# Fitting a nanobody to a polar patch of a staphylococcal protein

How does a binder grip a surface that water already suits so well? The target, a Cna B-type domain-containing protein from Staphylococcus aureus, presents threonine-rich strands bordered by loops bearing asparagines and charged residues. Covering such groups displaces water, a cost that close packing and new hydrogen bonds must repay.

Target sequence: TTDINGTTITNKYTPRETAATVTKNWDDNNNQDGKRPTEIKVELYQDGKSTGKTAILNESNNWTHTWTGLDEKAKGQQVKYTVDELTKVNCYTTHVDNNDMGNLIVTNKYTPEKPNKPIYPENPKD

Starting nanobody: QVQLQESGGGLVQAGGSLRLSCAASGSTSSFSLAGWYRQAPGKQREFVAISPNGETYYAGSVKGRFTISRDNAKNTVYLQMNSLEPEDTAVYYCNVNIRNKQYWGQGTQVTVSA

Predicted complex (target, then binder):
């Protein structure tokens, strides 16, 4: 915006703001084995650095959160927003789609693991 | 296969209105997220409006002038653009999530003449 006050013109810079939405996707065959947690926590990153902004995703918010008022640019460059899942979810493999700063998707795919075999032979008594 | 069809763009004089539409075909699932982005020549793409789960959020430059809405029965998201300014000239893209997959429209040109 520009203010004009008779003798001085002052240009006010207003940085553009943007938003990012994170959505949690569960690829677990509709919670087949009942291992899905009731909530998970995510954190927003700006150009690879923590912003300290987190969100809890659960059924009550449809596994979705939107951060608003985010800087669109820093140091003249467009900011890249990404998320990371802070909650460790056993039996799941996590993939994060961080390619679109306005639409971020965290997917946990149900991947139960079987026990590893022993490295050494078993005791003959077994 | 899901396909998005954008429409409603065109040339309009400053102060005018346009309504953009983005309809999905090839799926019976509704949108879990819908949004609009725009890119002017020589500029980076910027956020315009998003509607996660029926809530709405707008870029500051369009708040009060643009309205995102959807018709879930038609799998269509709309952007009503009022009080258009030359600075709104851009290619407008819809972006939707259906069954946790992102889809992007091919873009529709909006040109606002002084």
């Amino acid at each position: 915006t520009t203010d004009i006050n008779g003798t001085t013109i002052t240009n006010k810079y207003t940085p553009r703001e943007t938003a990012a939405t994170v959505t949690k996707n569960w690829d677990d065959n509709n919670n087949q084995d009942g291992k899905r947690p009731t909530e998970i926590k995510v954190e927003l990153y700006q150009d690879g650095k923590s912003t300290g902004k987190t969100a809890i995703l659960n059924e009550s918010n449809n596994w979705t959160h939107t951060w608003t008022g985010l800087d669109e640019k820093a140091k003249g460059q467009q900011v890249k927003y990404t998320v990371d899942e802070l909650t460790k979810v056993n039996c799941y493999t996590t993939h994060v789609d961080n390619n679109d700063m306005g639409n971020l998707i965290v997917t946990n795919k149900y991947t139960p693991e079987k026990p590893n075999k022993p490295i050494y032979p078993e005791n003959p008594k077994d | 296969q899901v396909q998005l069809q954008e429409s409603g763009g065109g040339l309009v004089q400053a102060g005018g209105s346009l309504r953009l539409s983005c309809a999905a075909s090839g799926s019976t699932s509704s949108f879990s997220l819908a949004g609009w982005y725009r890119q002017a020549p020589g500029k980076q793409r910027e956020f315009v409006a998003i509607s996660p789960n029926g809530e709405t959020y707008y870029a500051g430059s369009v708040k009060g002038r643009f309205t995102i809405s959807r018709d879930n029965a038609k799998n269509t998201v709309y952007l009503q653009m009022n009080s258009l300014e030359p600075e709104d000239t851009a290619v407008y893209y819809c972006n939707v999530n259906i069954r946790n997959k992102q889809y992007w429209g091919q873009g529709t040109q909006v040109t606002v003449s002084a």

Numbering runs sequentially along each chain, without an antibody scheme. All structures and binding effects here are computed, and only experiments could confirm them. Each round alters the parent sequence, meaning the best design so far.

## Round 1: N53D

Does N53D help or harm binding? It is predicted to harm it. In the binder's CDR2, Asn53 rests against target Asn62. Aspartate has a similar shape, but adds a charge and cannot donate hydrogen bonds, which may suit this neutral neighbour poorly. The variant has no reliable placement and is dropped.

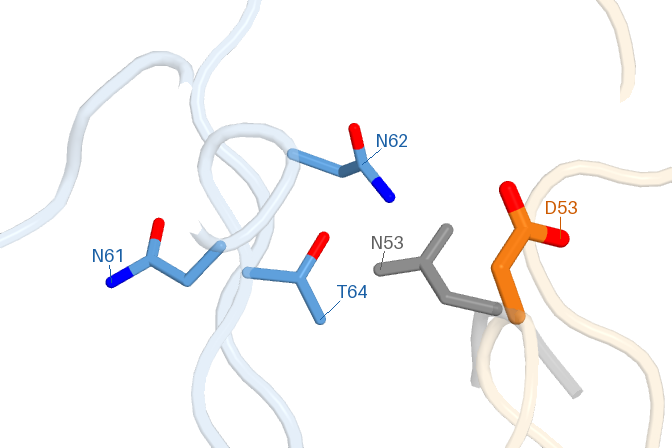
N53D laid onto the parent's pose near Asn61, Asn62 and Thr64, with the old side chain gray, the new one orange and target residues blue. In every panel, a dashed line is a polar contact in that particular model; the discussion ignores those that don't recur across predictions.

## Round 2: I50L/N97I

Is it true that I50L/N97I would impair recognition? True, and severely, by prediction. The parent's Ile50, in CDR2, grazes target Ala19, Thr21 and Thr66, while Asn97, in CDR3, hydrogen-bonds to target Asn103. Isoleucine cannot make that bond, but either substitution could explain why no convincing complex forms.

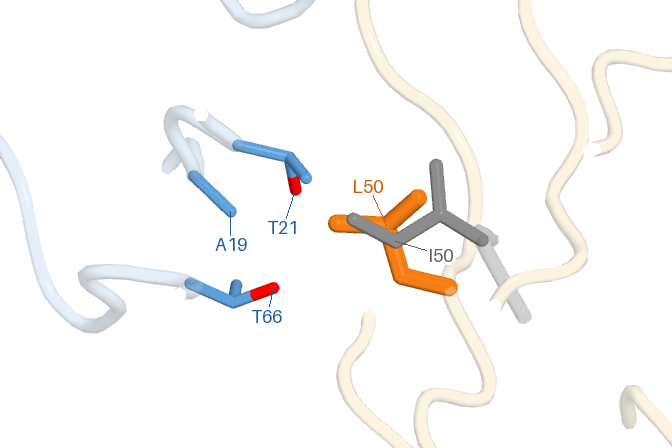
I50L beside target Ala19, Thr21 and Thr66.

## Round 3: N100Q

Does the N100Q variant bind more tightly than the parent sequence? No, predicted binding is essentially unchanged. CDR3's Asn100 packs against and hydrogen-bonds to target Asn25, whereas the longer glutamine only brushes Lys24, Asn25, Trp26 and Trp63. The binder shifts, gaining a backbone hydrogen bond from its Gly60 to target Glu17 that may offset the loss. The parent stays.

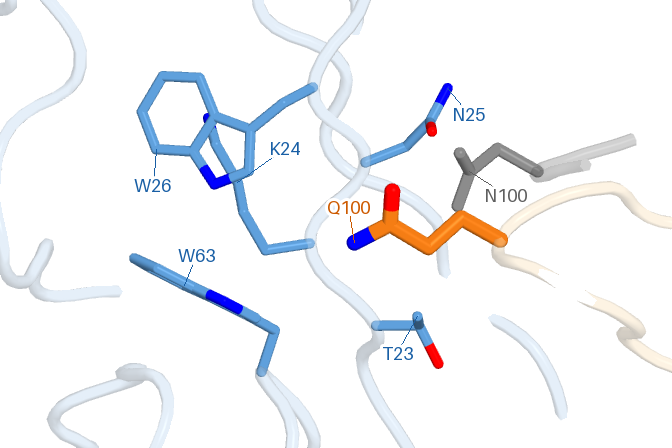
N100Q with target Thr23, Lys24, Asn25, Trp26 and Trp63.

## Round 4: Y57W

Does Y57W strengthen the hold on the target? No, modelled binding becomes much weaker. CDR2's Tyr57 lies against target Thr66 and Thr68. Tryptophan is also aromatic, but its double ring may be too broad here, and the model finds no dependable fit.

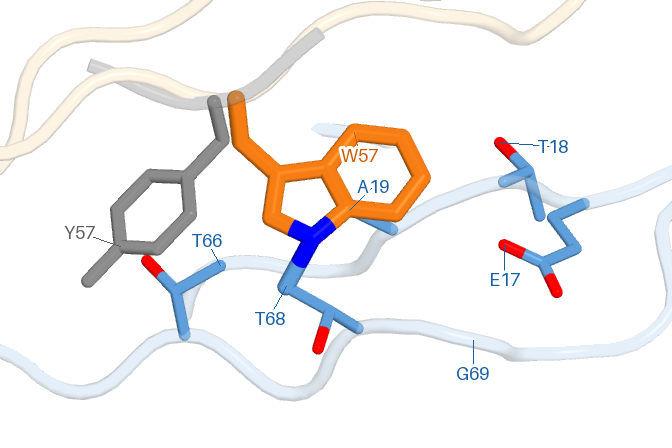
Y57W among target Glu17, Thr18, Ala19, Thr66, Thr68 and Gly69.

## Round 5: I50V

Before ordering I50V, should we expect it to hurt binding? No, it is predicted to help. Valine, one carbon smaller, lightly touches target Thr21 and Gly102 and leaves Ala19 and Thr66. The binder's Phe47 trades target Thr18 for Gly102, and the Gly60 backbone bond to target Glu17 appears. Less bulk may let the surfaces settle together. I50V joins the parent sequence.

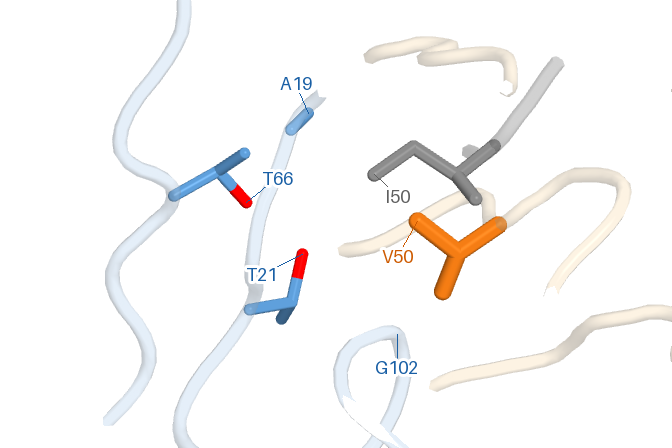
I50V with target Ala19, Thr21, Thr66 and Gly102.

## Round 6: N53R/N97L

Is N53R/N97L affinity-enhancing, affinity-reducing or neutral? Strongly affinity-reducing, as computed. In the current parent, Asn53 hydrogen-bonds to target Asn62 and the backbone of Asn61, and Asn97 still bonds to target Asn103. A long cation and a hydrocarbon replace two compact amides, and the docking becomes uncertain. Either change could be responsible.

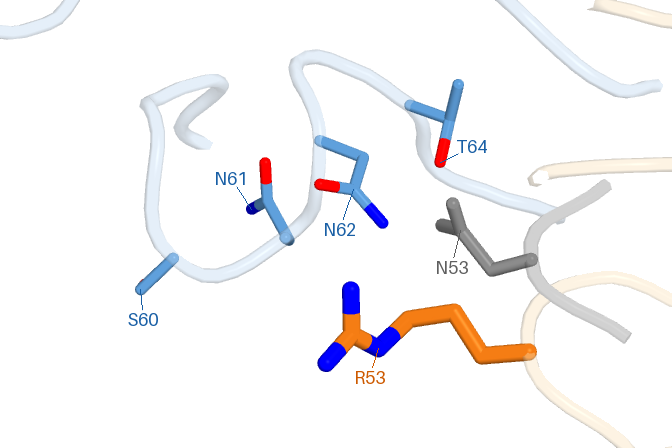
N53R near target Ser60, Asn61, Asn62 and Thr64.

## Round 7: Y58W/A59V

Does Y58W/A59V help or harm? The prediction is harm. In CDR2, Tyr58 skims target Thr18 and Ala19, and Ala59 skims Glu17, Thr18 and Glu72. Tryptophan keeps no steady contact, and valine reaches only Glu17. The binder moves, and although its Leu33 gains target Thr21, its framework residues Tyr37 and Phe47 lose contacts with the target's Asp100–Asn103 loop. The added bulk may displace them.

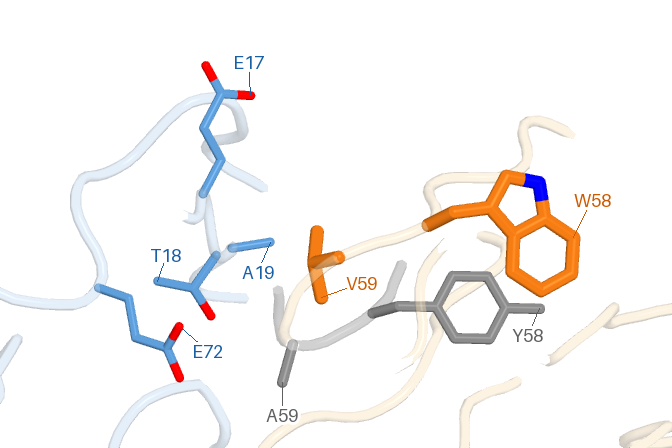
Y58W/A59V beside target Glu17, Thr18, Ala19 and Glu72.

## Round 8: L33R/R99S

Would L33R/R99S impair recognition? Yes, the predicted loss is large. CDR1's Leu33 packs against target Asn103, while CDR3's Arg99 has no lasting target contact. No trustworthy arrangement emerges. Putting a charge into a packing position is the likelier cause, though this pair cannot establish that.

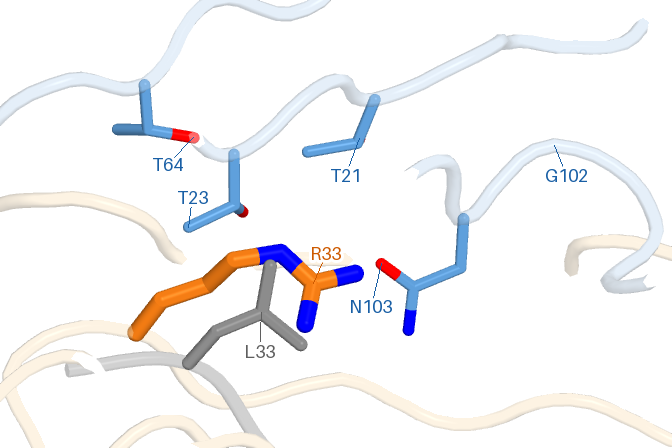
L33R near target Thr21, Thr23, Thr64, Gly102 and Asn103.

## Round 9: A59V

Does A59V alone bind more tightly than the parent? No, modelled binding is weaker. Valine again retains only a light touch on target Glu17. The binder's Leu33 exchanges target Asn103 for Thr21, and its Asn97 gains a hydrogen bond to target Thr23. These mixed changes do not clearly explain the loss, but valine suffices to cause one without Y58W.

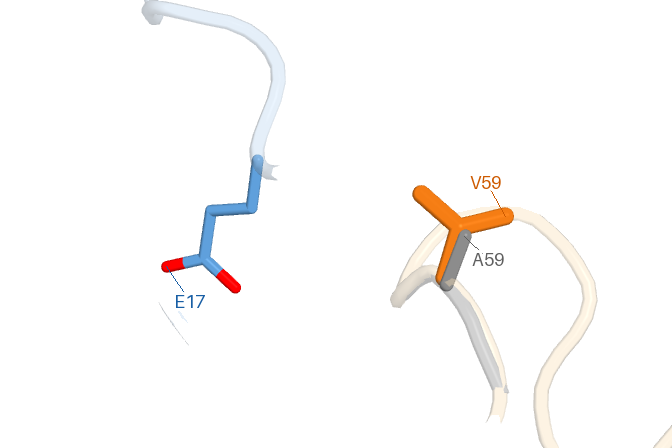
A59V by target Glu17, with the old binder laid onto the new pose.

## Round 10: L33G/Y58N

Does L33G/Y58N strengthen the grip? No, it is expected to weaken it greatly. Glycine removes the side chain that meets target Asn103, and asparagine replaces the ring that grazes target Thr18 and Ala19. The model cannot place this variant securely, perhaps because too much packing surface is gone.

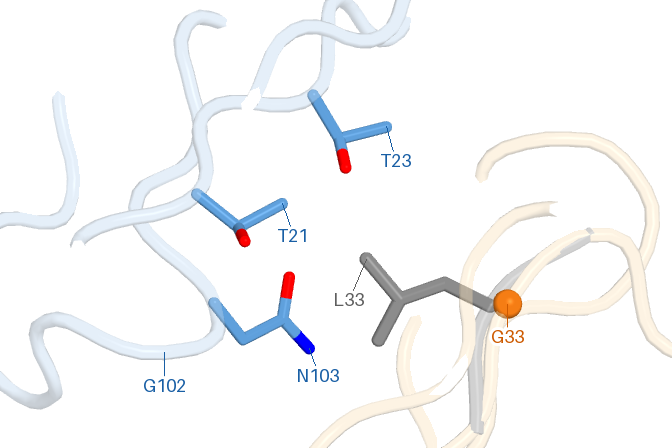
L33G laid onto the parent's pose near target Thr21, Thr23, Gly102 and Asn103.

## Round 11: N97Y

Would ordering N97Y mean accepting poorer binding? Yes, predicted binding suffers badly, with no settled orientation. Tyrosine can form hydrogen bonds, but its hydroxyl lies much farther out than the amide that meets target Asn103. Together with the isoleucine and leucine variants, this suggests that position 97 needs a short polar group.

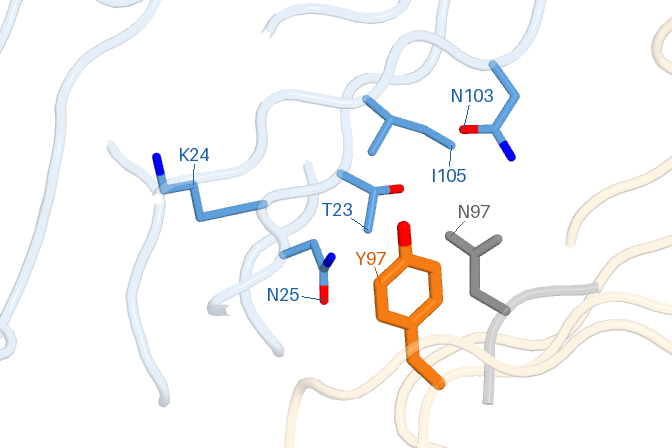
N97Y with target Thr23, Lys24, Asn25, Asn103 and Ile105.

## Round 12: P52Y

How should P52Y be classed? As sharply affinity-reducing in the model. CDR2's Pro52 nestles against target Thr21 and Thr64. Tyrosine adds bulk and releases proline's backbone restraint, either of which could explain why no credible complex results.

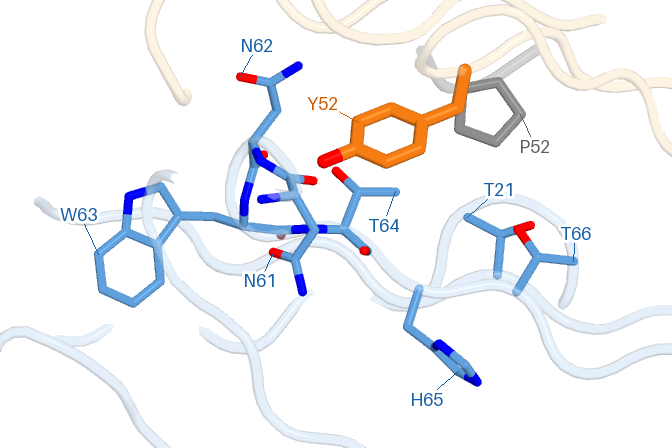
P52Y laid onto the parent's pose near target Thr21 and the stretch from Asn61 to Thr66.

## Round 13: I98V/N100Y

Does I98V/N100Y help or harm? It is predicted to help greatly. CDR3 position 98 makes no steady target contact with either residue. Asn100 only grazes target Asn25 and Trp26 in this parent, whereas Tyr100 packs against Thr23, Asn25 and Ile105. As the binder shifts, its Leu33 gains target Thr21, and its Tyr37 moves from target Asp100, Gly102 and Asn103 to Met101. The ring's broad coverage is a plausible cause, though neither substitution is tested alone. Both are carried forward.

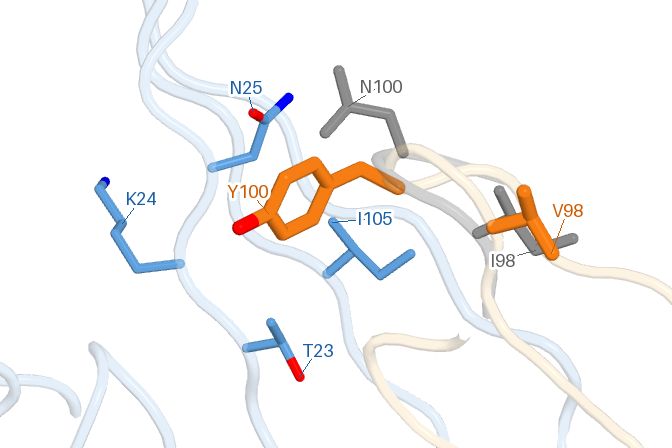
I98V/N100Y with target Thr23, Lys24, Asn25 and Ile105, the old binder laid onto the new pose.

## Round 14: N95T/Y100L

Is it fair to say N95T/Y100L would impair recognition? Yes, heavily, according to the prediction. CDR3's Asn95 hydrogen-bonds to target Asn99 and Asn103, and threonine may be too short to do so. Leucine also lacks Tyr100's flat face. The binder's position becomes unclear, and the two effects cannot be separated.

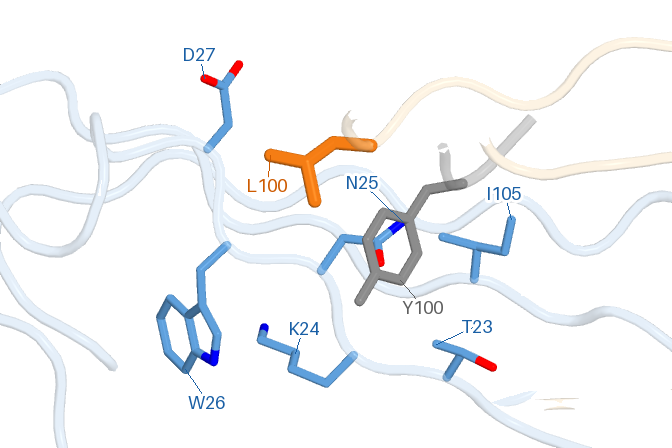
Y100L near target Thr23, Lys24, Asn25, Trp26, Asp27 and Ile105.

## Round 15: L33R

Does L33R alone give tighter binding than the parent? No, computed binding is far weaker. Like leucine, arginine packs against target Thr21 and Asn103. However, the binder's Asn53 and Asn95 lose hydrogen bonds to target Thr64 and Asn99 respectively, its Tyr100 leaves target Ile105, and its Arg38 nears the like-charged target Arg16. Accommodating a long, charged side chain seems to disturb the wider interface.

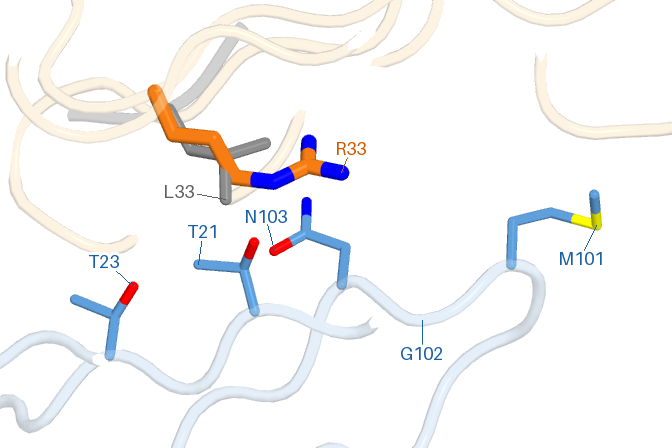
L33R with target Thr21, Thr23, Met101, Gly102 and Asn103.

## Round 16: T28I/V50N

Does T28I/V50N strengthen the hold? Yes, predicted binding improves. CDR1 position 28 has no steady target contact before or after. Val50 merely brushes target Thr21, while Asn50 hydrogen-bonds to it and to the Gly102 backbone. The binder shifts, returning its Tyr37 from target Met101 to Asp100 and Gly102 and separating its Glu46 from the like-charged target Glu72. The new bonds probably contribute, although V50N is not isolated. Both substitutions are kept.

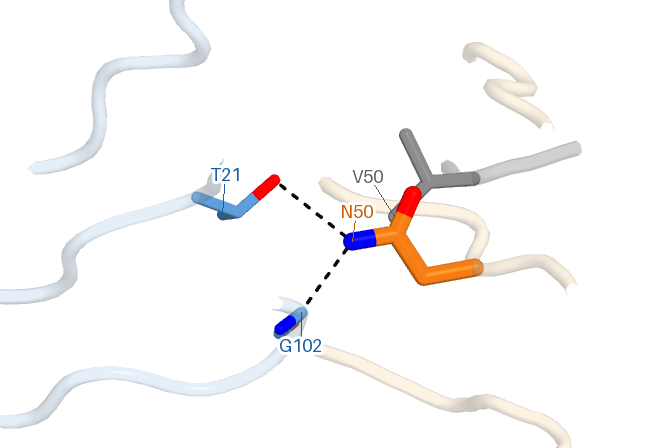
V50N with target Thr21 and Gly102.

## What this target wants

The best design carries T28I/I50N/I98V/N100Y and is predicted to bind far better than the start, with a confidently modelled interface.

Final sequence: QVQLQESGGGLVQAGGSLRLSCAASGSISSFSLAGWYRQAPGKQREFVANSPNGETYYAGSVKGRFTISRDNAKNTVYLQMNSLEPEDTAVYYCNVNVRYKQYWGQGTQVTVSA

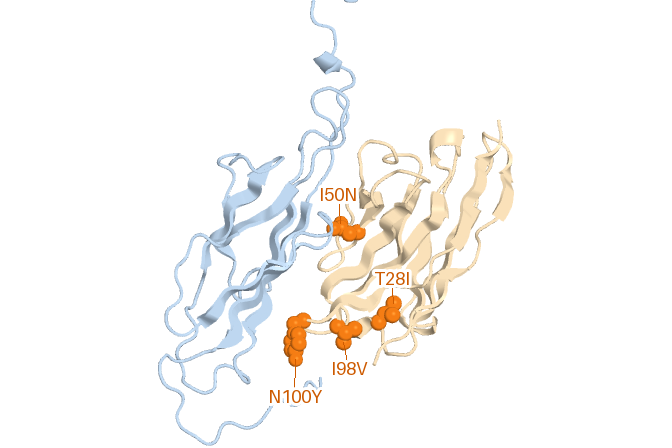
The final complex, with the target pale blue, the binder pale orange and side chains that differ from the start as orange spheres.

The predictions favor compact amides around the target's Gly102 and Asn103: binder Asn50 bonds to the former's backbone and to Thr21, while Asn95 and Asn97 bond to the latter. The binder's framework holds the same loop through Tyr37, Phe47, Trp104 and a salt bridge from Arg45 to target Asp100. Binder Gln102 bonds to target Asp97, and the backbone at Gly60 and Ser61 engages target Glu17 and Glu72.

For packing, the predictions favor binder Leu33 and Pro52 against target Thr21, Tyr57 across Ala19, Thr66 and Thr68, and Tyr100 on Asn25, though the evidence for that last residue comes from paired substitutions. They argue against arginine at binder position 33, aspartate at 53, and larger side chains at 52, 57, 59 and 97.